The target here was a polysaccharide biosynthesis protein from Bacteroidota, and the sequence shown may be only one domain of it. Target sequence: MKRLVRWLPPEIGSEIARQVLNYDPEMVILCDQAESPLHEIQLEVEENFTKEQIRVFIADINNFNRMYYMFNHYRPEIIFHAAAYKHVPMMEMNPMEAVMTNVMGTKNIADLAVLFDAKKFVMVSTDKAVNPTNVMGATKRIAEVYIQSLNNYEEKVLELVNPEQKFYKKKTLNDNKTRFVTTRFGNVLGSSGSVIPRFRNQIQQGKAVTVTHPDITRYFMTIPEAVELVLEAGSVGEGGEIFVFDMGEPVKIIDLARNMIKLAGMEPDIDIPILVTGLRPGEKLYEELLNEDEKTCPTHHKKIKIAKVASHPYTKITEDIAILGQITQNNNELDVVKKMKEIVPEFISKNSRFEDLDQSYESVKEEVTH

The binder was a minibinder of 66 residues, whose contacts came from two helices. Starting design: GKEERLETLKRINNALFEIVFDLGEEKNRARLRGDKEMEAKYAAAINTVDQINSVVLKMILEVEAE

The two are predicted to dock like this:
Amino acid sequence: MKRLVRWLPPEIGSEIARQVLNYDPEMVILCDQAESPLHEIQLEVEENFTKEQIRVFIADINNFNRMYYMFNHYRPEIIFHAAAYKHVPMMEMNPMEAVMTNVMGTKNIADLAVLFDAKKFVMVSTDKAVNPTNVMGATKRIAEVYIQSLNNYEEKVLELVNPEQKFYKKKTLNDNKTRFVTTRFGNVLGSSGSVIPRFRNQIQQGKAVTVTHPDITRYFMTIPEAVELVLEAGSVGEGGEIFVFDMGEPVKIIDLARNMIKLAGMEPDIDIPILVTGLRPGEKLYEELLNEDEKTCPTHHKKIKIAKVASHPYTKITEDIAILGQITQNNNELDVVKKMKEIVPEFISKNSRFEDLDQSYESVKEEVTH
Amino acid sequence: GKEERLETLKRINNALFEIVFDLGEEKNRARLRGDKEMEAKYAAAINTVDQINSVVLKMILEVEAE
């Protein structure tokens, strides 16, 4: 029997819920902070499925007590987790919120998955986690490292000891049956807040289409492709894999803008100008799905590949996250980002107020290697 | 015996967790309809049941240590 906890964008969440329900699960639990996205998904899937198969749970994953009670009540077997702030400029301005949501929130749900004997945990990550240039990508990478460490066979104990003594559970990692897998998405076509809806709106209003750099490229995937990746990871993942989609050639965003203007029946730079506005804070010219050290293997799916990577020791990443949490509570943004760069040495800020942290770090790194 | 006592305490503990879960759903419904008075009453009830559950948890830990 399968029970599903979902925290995904509405477009992707609707499709995942629909496709999972076709396998006749005992229950699908839809979890989000906002009621309206959950209600929309519920209405869509209830057209073809019974109320007994669907549960809506409105919660913030940072509310550990509420999530504990949900796990105790439903005992989910497979978890799909993507509850994250993914807006790069907003997180660059708000690094402490990025840490709380993407790192601490993920750790809360991952720990509960272990403690309540879930079978699989599928994390939805991003191509921005690879060689990250911004806070958002770095927080997702830290979360990847943490959940991958939970696959380790170690004598270390995952222990939930509430100082107020409301909860107590423990499990050694050697007894952990939960397998953790990662998916990395490129840009999903038509997702809320993405470039395509923005360009469409600008064109419809007759305004200039704004592009942040003339050479910026992105990998795009469709909603069906994103769902295929997530479901493949949930179906065949054995723990520690990174699932990626072979998205072919990257798309030059300025060419996308030109094509969208032409499809609307207008001429670029005549009817609708294209303005270059400059890279946003933390914005990267070219995204990657895999690090240089992440070698891939093919799967039965022609376009889905698996990378297996060395895990980090559970104790080390747990200590790092605890320190990161303490710094975050002290409300010191520079110290938060500095700690993140220690955890993720490949995190080099671009077009960001945090670039100065890299100049000092890079000088020390070069001195040590020579 | 020890095993019977531990099983009984664990059943009580889980029953209290289910009560908190149900109160949490009622609190959320009150919040969504704008009923701040009932939301606050459910929050207080949750806190009270959590305190009781902490006592039960301490009893479980004491029995396990025997």

Its first helix lay along a target helix running from N65 to Y74. F21 made the broadest contact there, packing against Y69, M70, H73 and Y74 of that helix and F57 of a neighboring strand. Around it, the binder's F17 packed on Y68, Y69, N72 and F167, V20 packed on Y69, and E18 hydrogen-bonded to H73. N14 hydrogen-bonded to N72. Farther along, E25 formed a salt bridge with R66, G24 hydrogen-bonded to R66 through its own backbone, N28 reached the backbone of I58, and L32 rested on E35. The second helix faced the target strand K166–K170. There D50 paired with K166 and hydrogen-bonded to Y69, S54 hydrogen-bonded to the backbone of E164 and Q165, and L57 and L61 packed on Y168. The poses and the rankings that follow all came out of a computer; nobody has tested these proteins at the bench.

The first variant carried two substitutions, F17L on helix 1 and D50E on helix 2. Verdict: a predicted improved binder. L17 kept the contacts with Y68, Y69 and N72 but gave up F167. E50 kept the hydrogen bond to Y69 and added packing against it, while the salt bridge to K166 was no longer seen; S54 also lost its bond to the backbone of E164. Glutamate's extra carbon may have helped it lie against Y69, but the two changes came together, so neither earns the credit alone. L17 and E50 both entered the baseline.

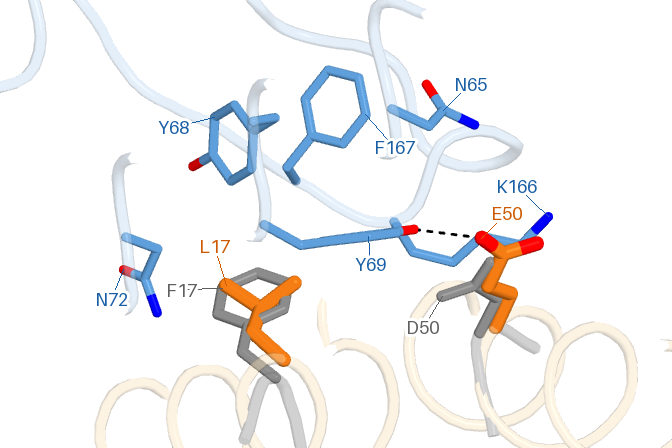
F17L and D50E, with the old side chains in gray, the new ones in orange and the target's N65, Y68, Y69, N72, K166 and F167 in blue. In every panel, a dashed line is a polar contact in that particular model; a bond that most other predictions lack is treated as absent in the text.

The next variant made one substitution, E64I, near the end of helix 2. It was likely a large setback. E64 had only grazed the target's Y168, and with I64 the model settled on no trustworthy placement, so no new contacts could be read. The change swapped a charged side chain for a greasy one, but so slight a contact does not explain so large a predicted loss. The baseline kept E64.

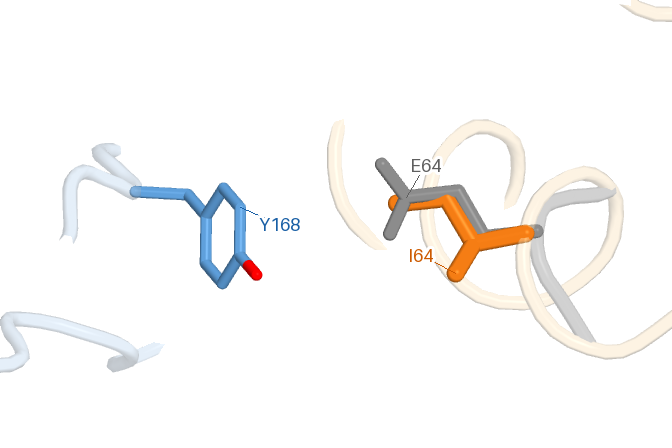
E64I near the target's Y168, with the variant laid onto the earlier design's pose.

N28H came next, toward the far end of helix 1. With it in place, the baseline was expected to remain the better binder of the target. In the baseline, N28 lightly touched I58 and R66; H28 kept only the light touch on I58. Elsewhere, L61 gained packing on P163. The histidine ring is bulkier than asparagine's amide and may have fitted less easily beside R66, though such small changes explain the result only weakly. N28 stayed.

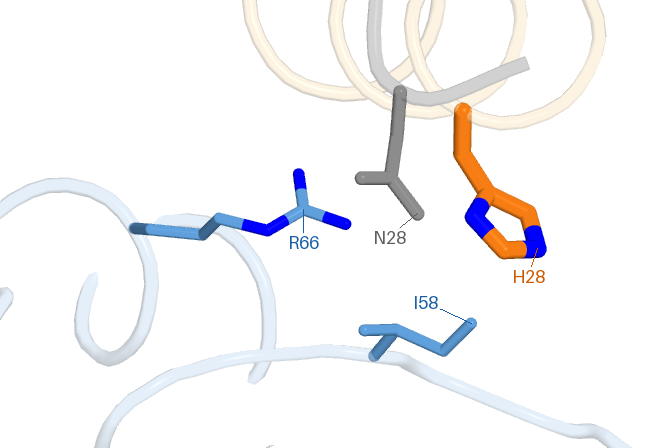
N28H beside the target's I58 and R66.

The following variant paired N28R on helix 1 with L61Y on helix 2. Verdict: a predicted impaired binder. R28 packed on I58 more firmly than N28 had, but it brought a positive charge close to the target's R66. Y61 still packed on Y168 but lost the contact with V161 that L61 had made. Repulsion between the two arginines is a plausible part of the cost, although the pairing leaves each share unknown. The baseline was unchanged.

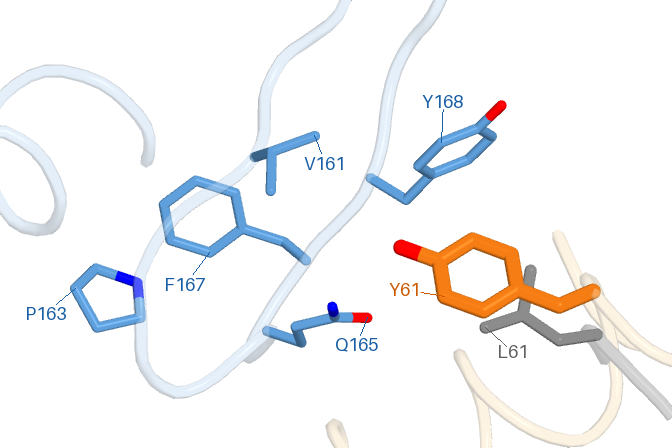
L61Y near the target's V161, P163, Q165, F167 and Y168.

Another paired variant combined F21L, in the middle of helix 1, with E50P on helix 2. The combination was likely a large setback. F21 had packed on F57, Y69, M70, H73 and Y74, and E50 had held Y69 by a hydrogen bond while packing on Y69 and K166. With both replaced, no dependable pose emerged. Proline tends to disrupt a helix when placed inside one, which may account for much of the loss; what leucine did at 21 cannot be separated out. Both original residues stayed.

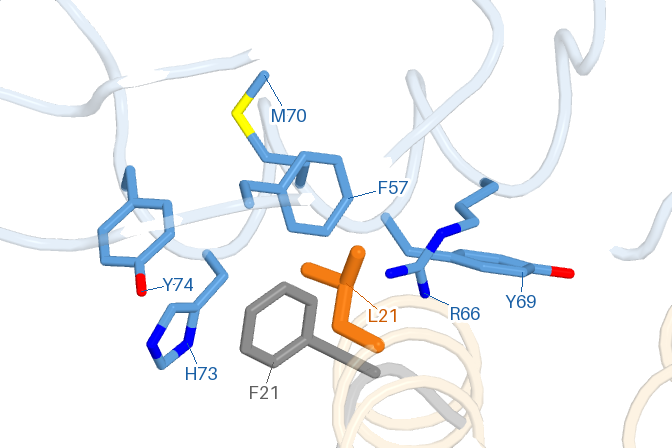
F21L among the target's F57, R66, Y69, M70, H73 and Y74, with the variant laid onto the earlier design's pose.

F21Q and E64K were then made together, one on each helix. If they went ahead, the baseline was predicted to be by far the better binder. F21's wide contact surface and E64's faint touch on Y168 could no longer be traced, because the model gave no reliable placement for the variant. Glutamine is polar and lacks an aromatic ring, so it was probably a poor replacement among Y69, M70 and F57. E64K reversed a charge at the same time, so the blame stays shared. Neither change was kept.

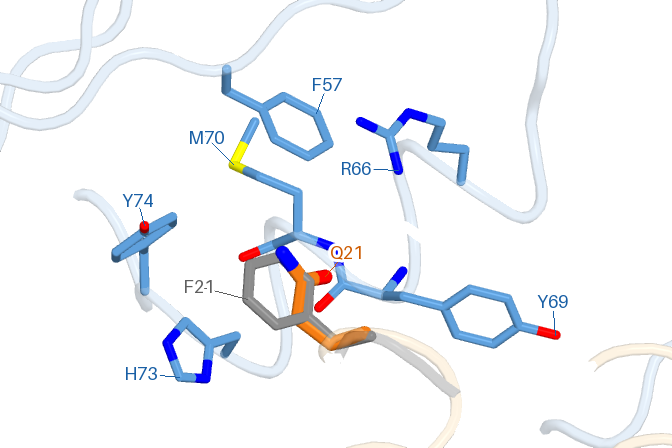
F21Q among the target's F57, R66, Y69, M70, H73 and Y74, with the variant laid onto the earlier design's pose.

V20F, a single substitution on helix 1, was the next variant. Verdict: a predicted impaired binder, and by a wide margin. V20 had packed on the target's Y69. Phenylalanine could in principle stack on a tyrosine, yet the model found no convincing way to seat this variant. The likeliest reading is one of size: a phenyl ring is much larger than valine's side chain and may not have had room. V20 remained in the baseline.

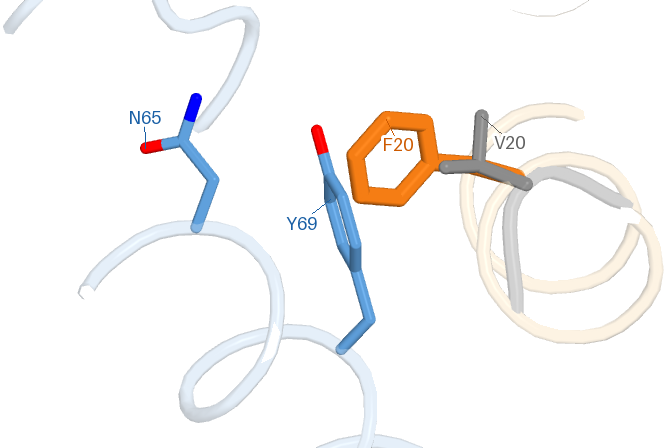
V20F near the target's N65 and Y69, with the variant laid onto the earlier design's pose.

E18T followed, also on helix 1. It was likely a large setback. E18 had both hydrogen-bonded to H73 and packed against it; for T18, no contact could be assigned with confidence. Threonine is shorter than glutamate and carries no negative charge, so it probably could not take over the role beside H73. The baseline kept E18.

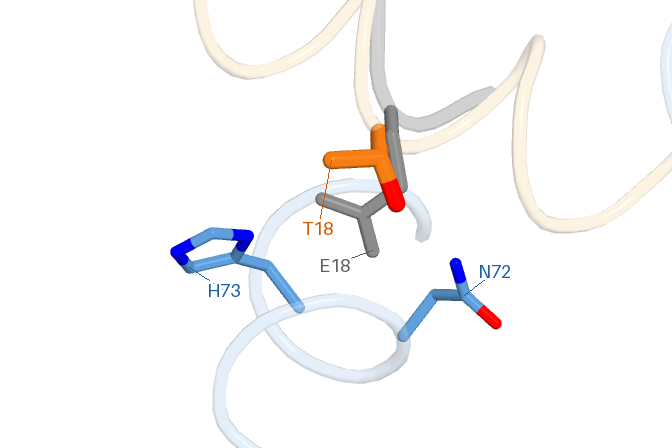
E18T near the target's N72 and H73.

The next variant joined E18Y on helix 1 to E50A on helix 2. With both in place, the baseline was expected to stay far ahead as a binder of the target. E18's hold on H73 and E50's contacts with Y69 and K166 were both at stake, and the variant had no pose that could be relied on. Two acidic side chains were removed at once, which may have hurt at a surface offering H73 and K166, but their separate effects are unknown. Both glutamates stayed.

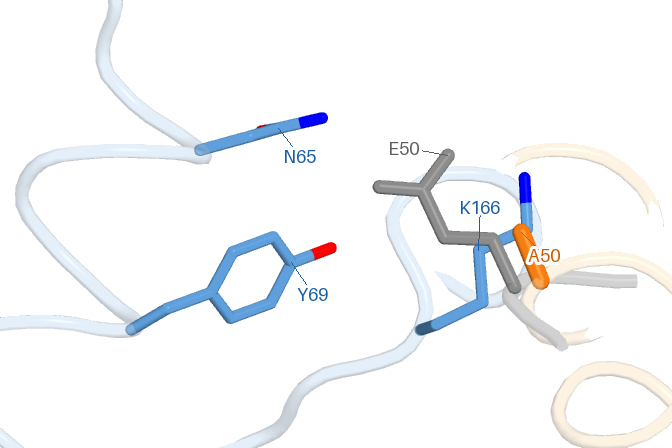
E50A near the target's N65, Y69 and K166, with the variant laid onto the earlier design's pose.

V20F then returned alongside F21M, its neighbor on helix 1. Verdict: a predicted impaired binder, with a large drop. The baseline's V20 had packed on Y69 and its F21 on F57, Y69, M70, H73 and Y74; the variant's binding mode was left unresolved. V20F alone had already done comparable damage, so its bulk may be enough to explain this result. Whether methionine would serve at 21 therefore remained open. The baseline kept V20 and F21.

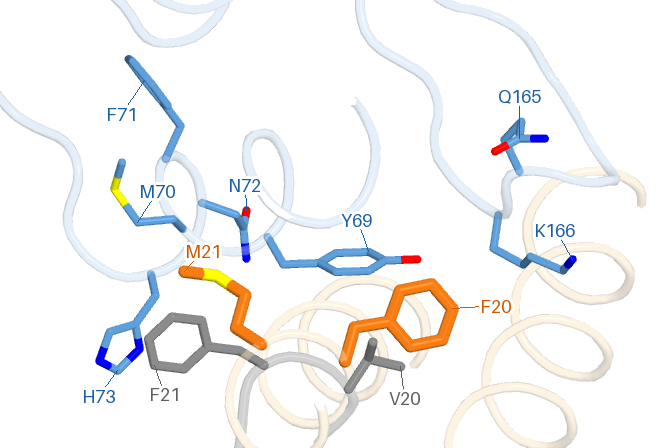
F21M and V20F near the target's Y69, M70, F71, N72, H73, Q165 and K166, with the variant laid onto the earlier design's pose.

N13E changed a residue near the start of helix 1. It was likely an improvement. N13 had made no lasting contact with the target, and E13 made only a light one, with Y168. So small a gain does not fully explain the ranking. One possibility is charge: the nearby strand carries K166, K169 and K170, and a negative side chain could be favorable there even without a direct pairing. E13 joined the baseline.

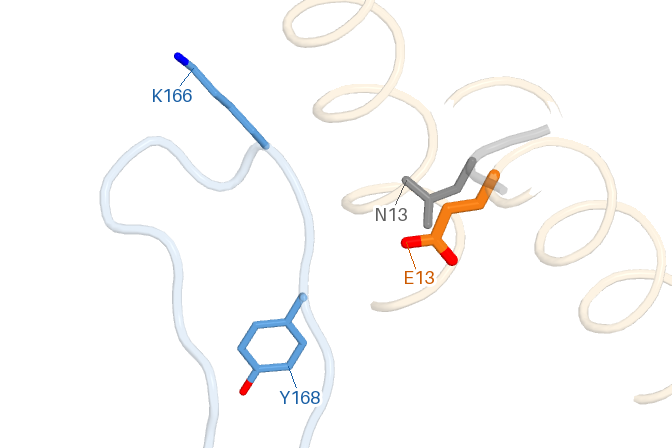
N13E near the target's K166 and Y168.

V20L revisited position 20 on helix 1. With this substitution, the baseline was predicted to be outperformed as a binder of the target. The named contact did not change: V20 had packed on Y69, and so did L20. Leucine is one carbon larger than valine yet smaller than phenylalanine, so it may have filled the space beside Y69 without overcrowding it. L20 was carried forward.

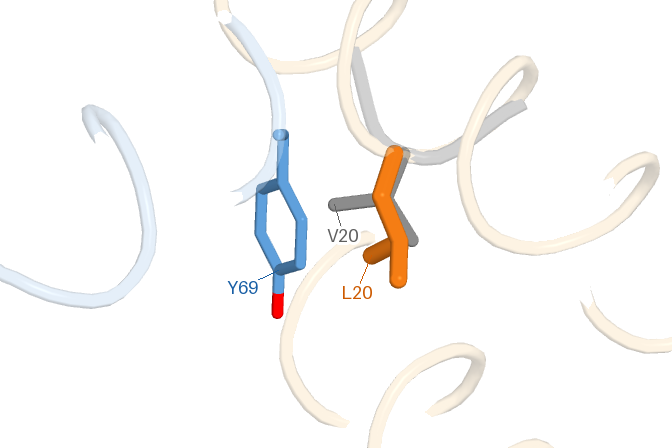
V20L beside the target's Y69.

E50D restored the starting design's aspartate on helix 2, now within the improved baseline. Verdict: a predicted impaired binder. In this baseline, E50 hydrogen-bonded to N65 and Y69, packed on Y69 and K166, and formed a salt bridge with K166. D50 kept the bond to Y69 but lost the rest, packing on Q165 instead. Both residues are negatively charged, so the shorter side chain is the probable reason. E50 stayed.

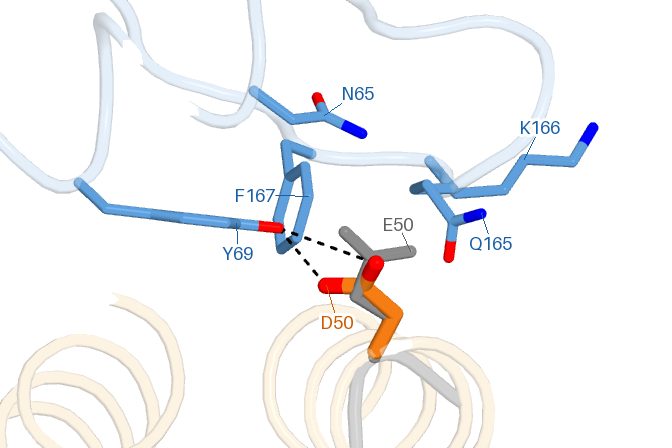
E50D near the target's N65, Y69, Q165, K166 and F167.

E50M tested the same position with an uncharged side chain. It was likely a large setback. E50's bonds to N65 and Y69 and its salt bridge with K166 had no identifiable replacement, since M50 came without a believable pose. Methionine is about as long as glutamate, so the missing charge and polarity are the likelier cause. The baseline still held E50.

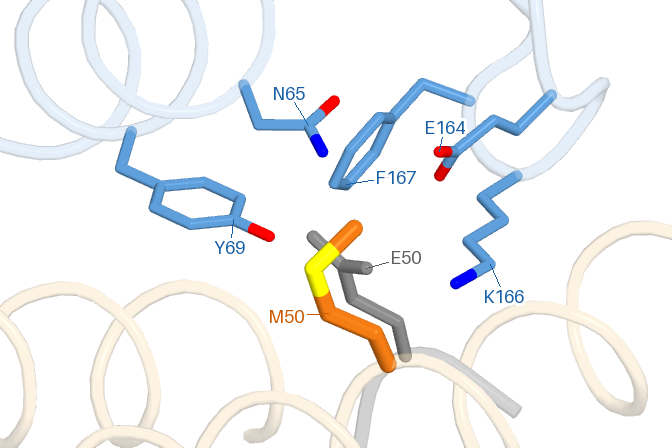
E50M near the target's N65, Y69, E164, K166 and F167.

E25D and L32V were made together in the later part of helix 1. If they went ahead, the baseline was expected to remain the better binder. D25 kept the salt bridge with R66 but lost E25's packing on F57, and V32 touched E35 only lightly where L32 had packed on it. There was some compensation: F21's backbone hydrogen-bonded to R66, and N28 hydrogen-bonded to the backbone of I58, though G24's backbone bond to R66 disappeared. Both new side chains were shorter, which may have loosened this end, but the shares cannot be divided. E25 and L32 stayed.

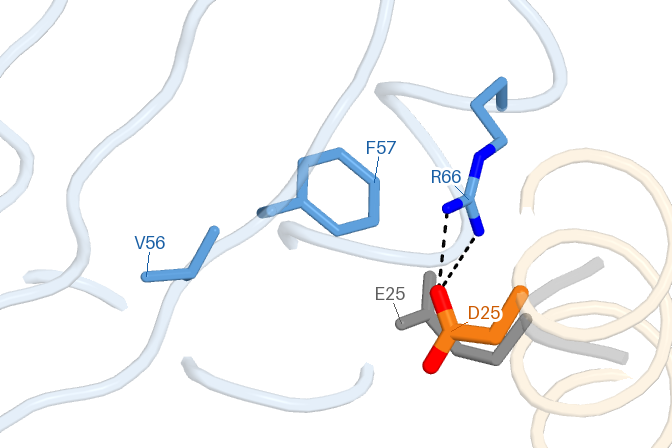
E25D near the target's V56, F57 and R66.

The last variant combined S54A and L57Q, both on helix 2. Verdict: a predicted improved binder. S54 had hydrogen-bonded to the backbone of E164 and Q165; A54 packed on K166 and Y168 instead. L57 had packed on F167 and Y168, whereas Q57 hydrogen-bonded to the backbone of Y168 and packed on Y168 and K169. Elsewhere, E13 formed a salt bridge with K169, Q51 packed on K166 and K58 packed on Y168. Glutamine's polar amide may have suited the exposed strand backbone, but the credit belongs to the pair. Both changes were carried forward.

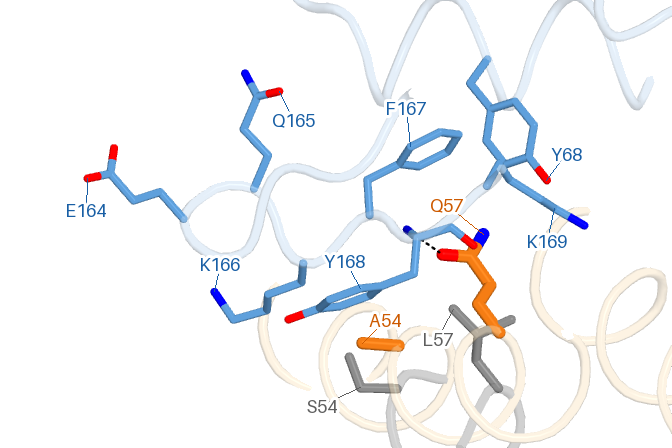
L57Q and S54A near the target's Y68, E164, Q165, K166, F167, Y168 and K169.

That variant was the overall best, predicted to be far better than the starting design. It combined F17L, D50E, N13E, V20L, S54A and L57Q, and its modelled interface was a confident one. Final design: GKEERLETLKRIENALLEILFDLGEEKNRARLRGDKEMEAKYAAAINTVEQINAVVQKMILEVEAE

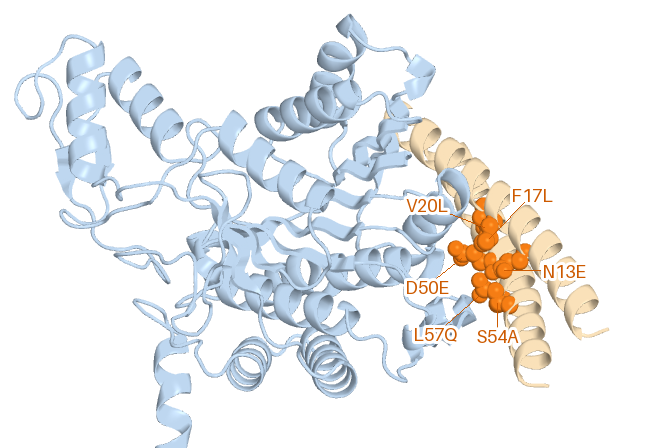
The whole final complex, with the target in pale blue, the binder in pale orange and the side chains that differ from the start as orange spheres.

Taken together, the predictions favor a binder that lays one helix along the target's N65–Y74 helix and a second against its K166–K170 strand. On the first, position 20 wants a mid-sized greasy side chain against Y69: leucine ranked above valine, and phenylalanine is best avoided. Phenylalanine at 21 covers the most target residues and is the safe choice, although every replacement was tried alongside another change. Position 18 favors glutamate beside H73; threonine failed in the model, and tyrosine fared no better in a pair. Leucine at 17 belonged to an improved pair.

On the second helix, position 50 gives the clearest lesson. It wants a side chain both acidic and long enough to serve N65, Y69 and K166: aspartate fell short, and uncharged methionine did much worse. Near the lysines of the strand, glutamate at 13 is favored, and the final model pairs it with K169. Alanine at 54 and glutamine at 57 are favored as a pair. Glutamate at 64 is best left alone, for reasons the contacts do not reveal.

At the far end, the predictions favor keeping glutamate at 25 and leucine at 32, though these were tested only together, and asparagine at 28, where adding positive charge near R66 looks unwise.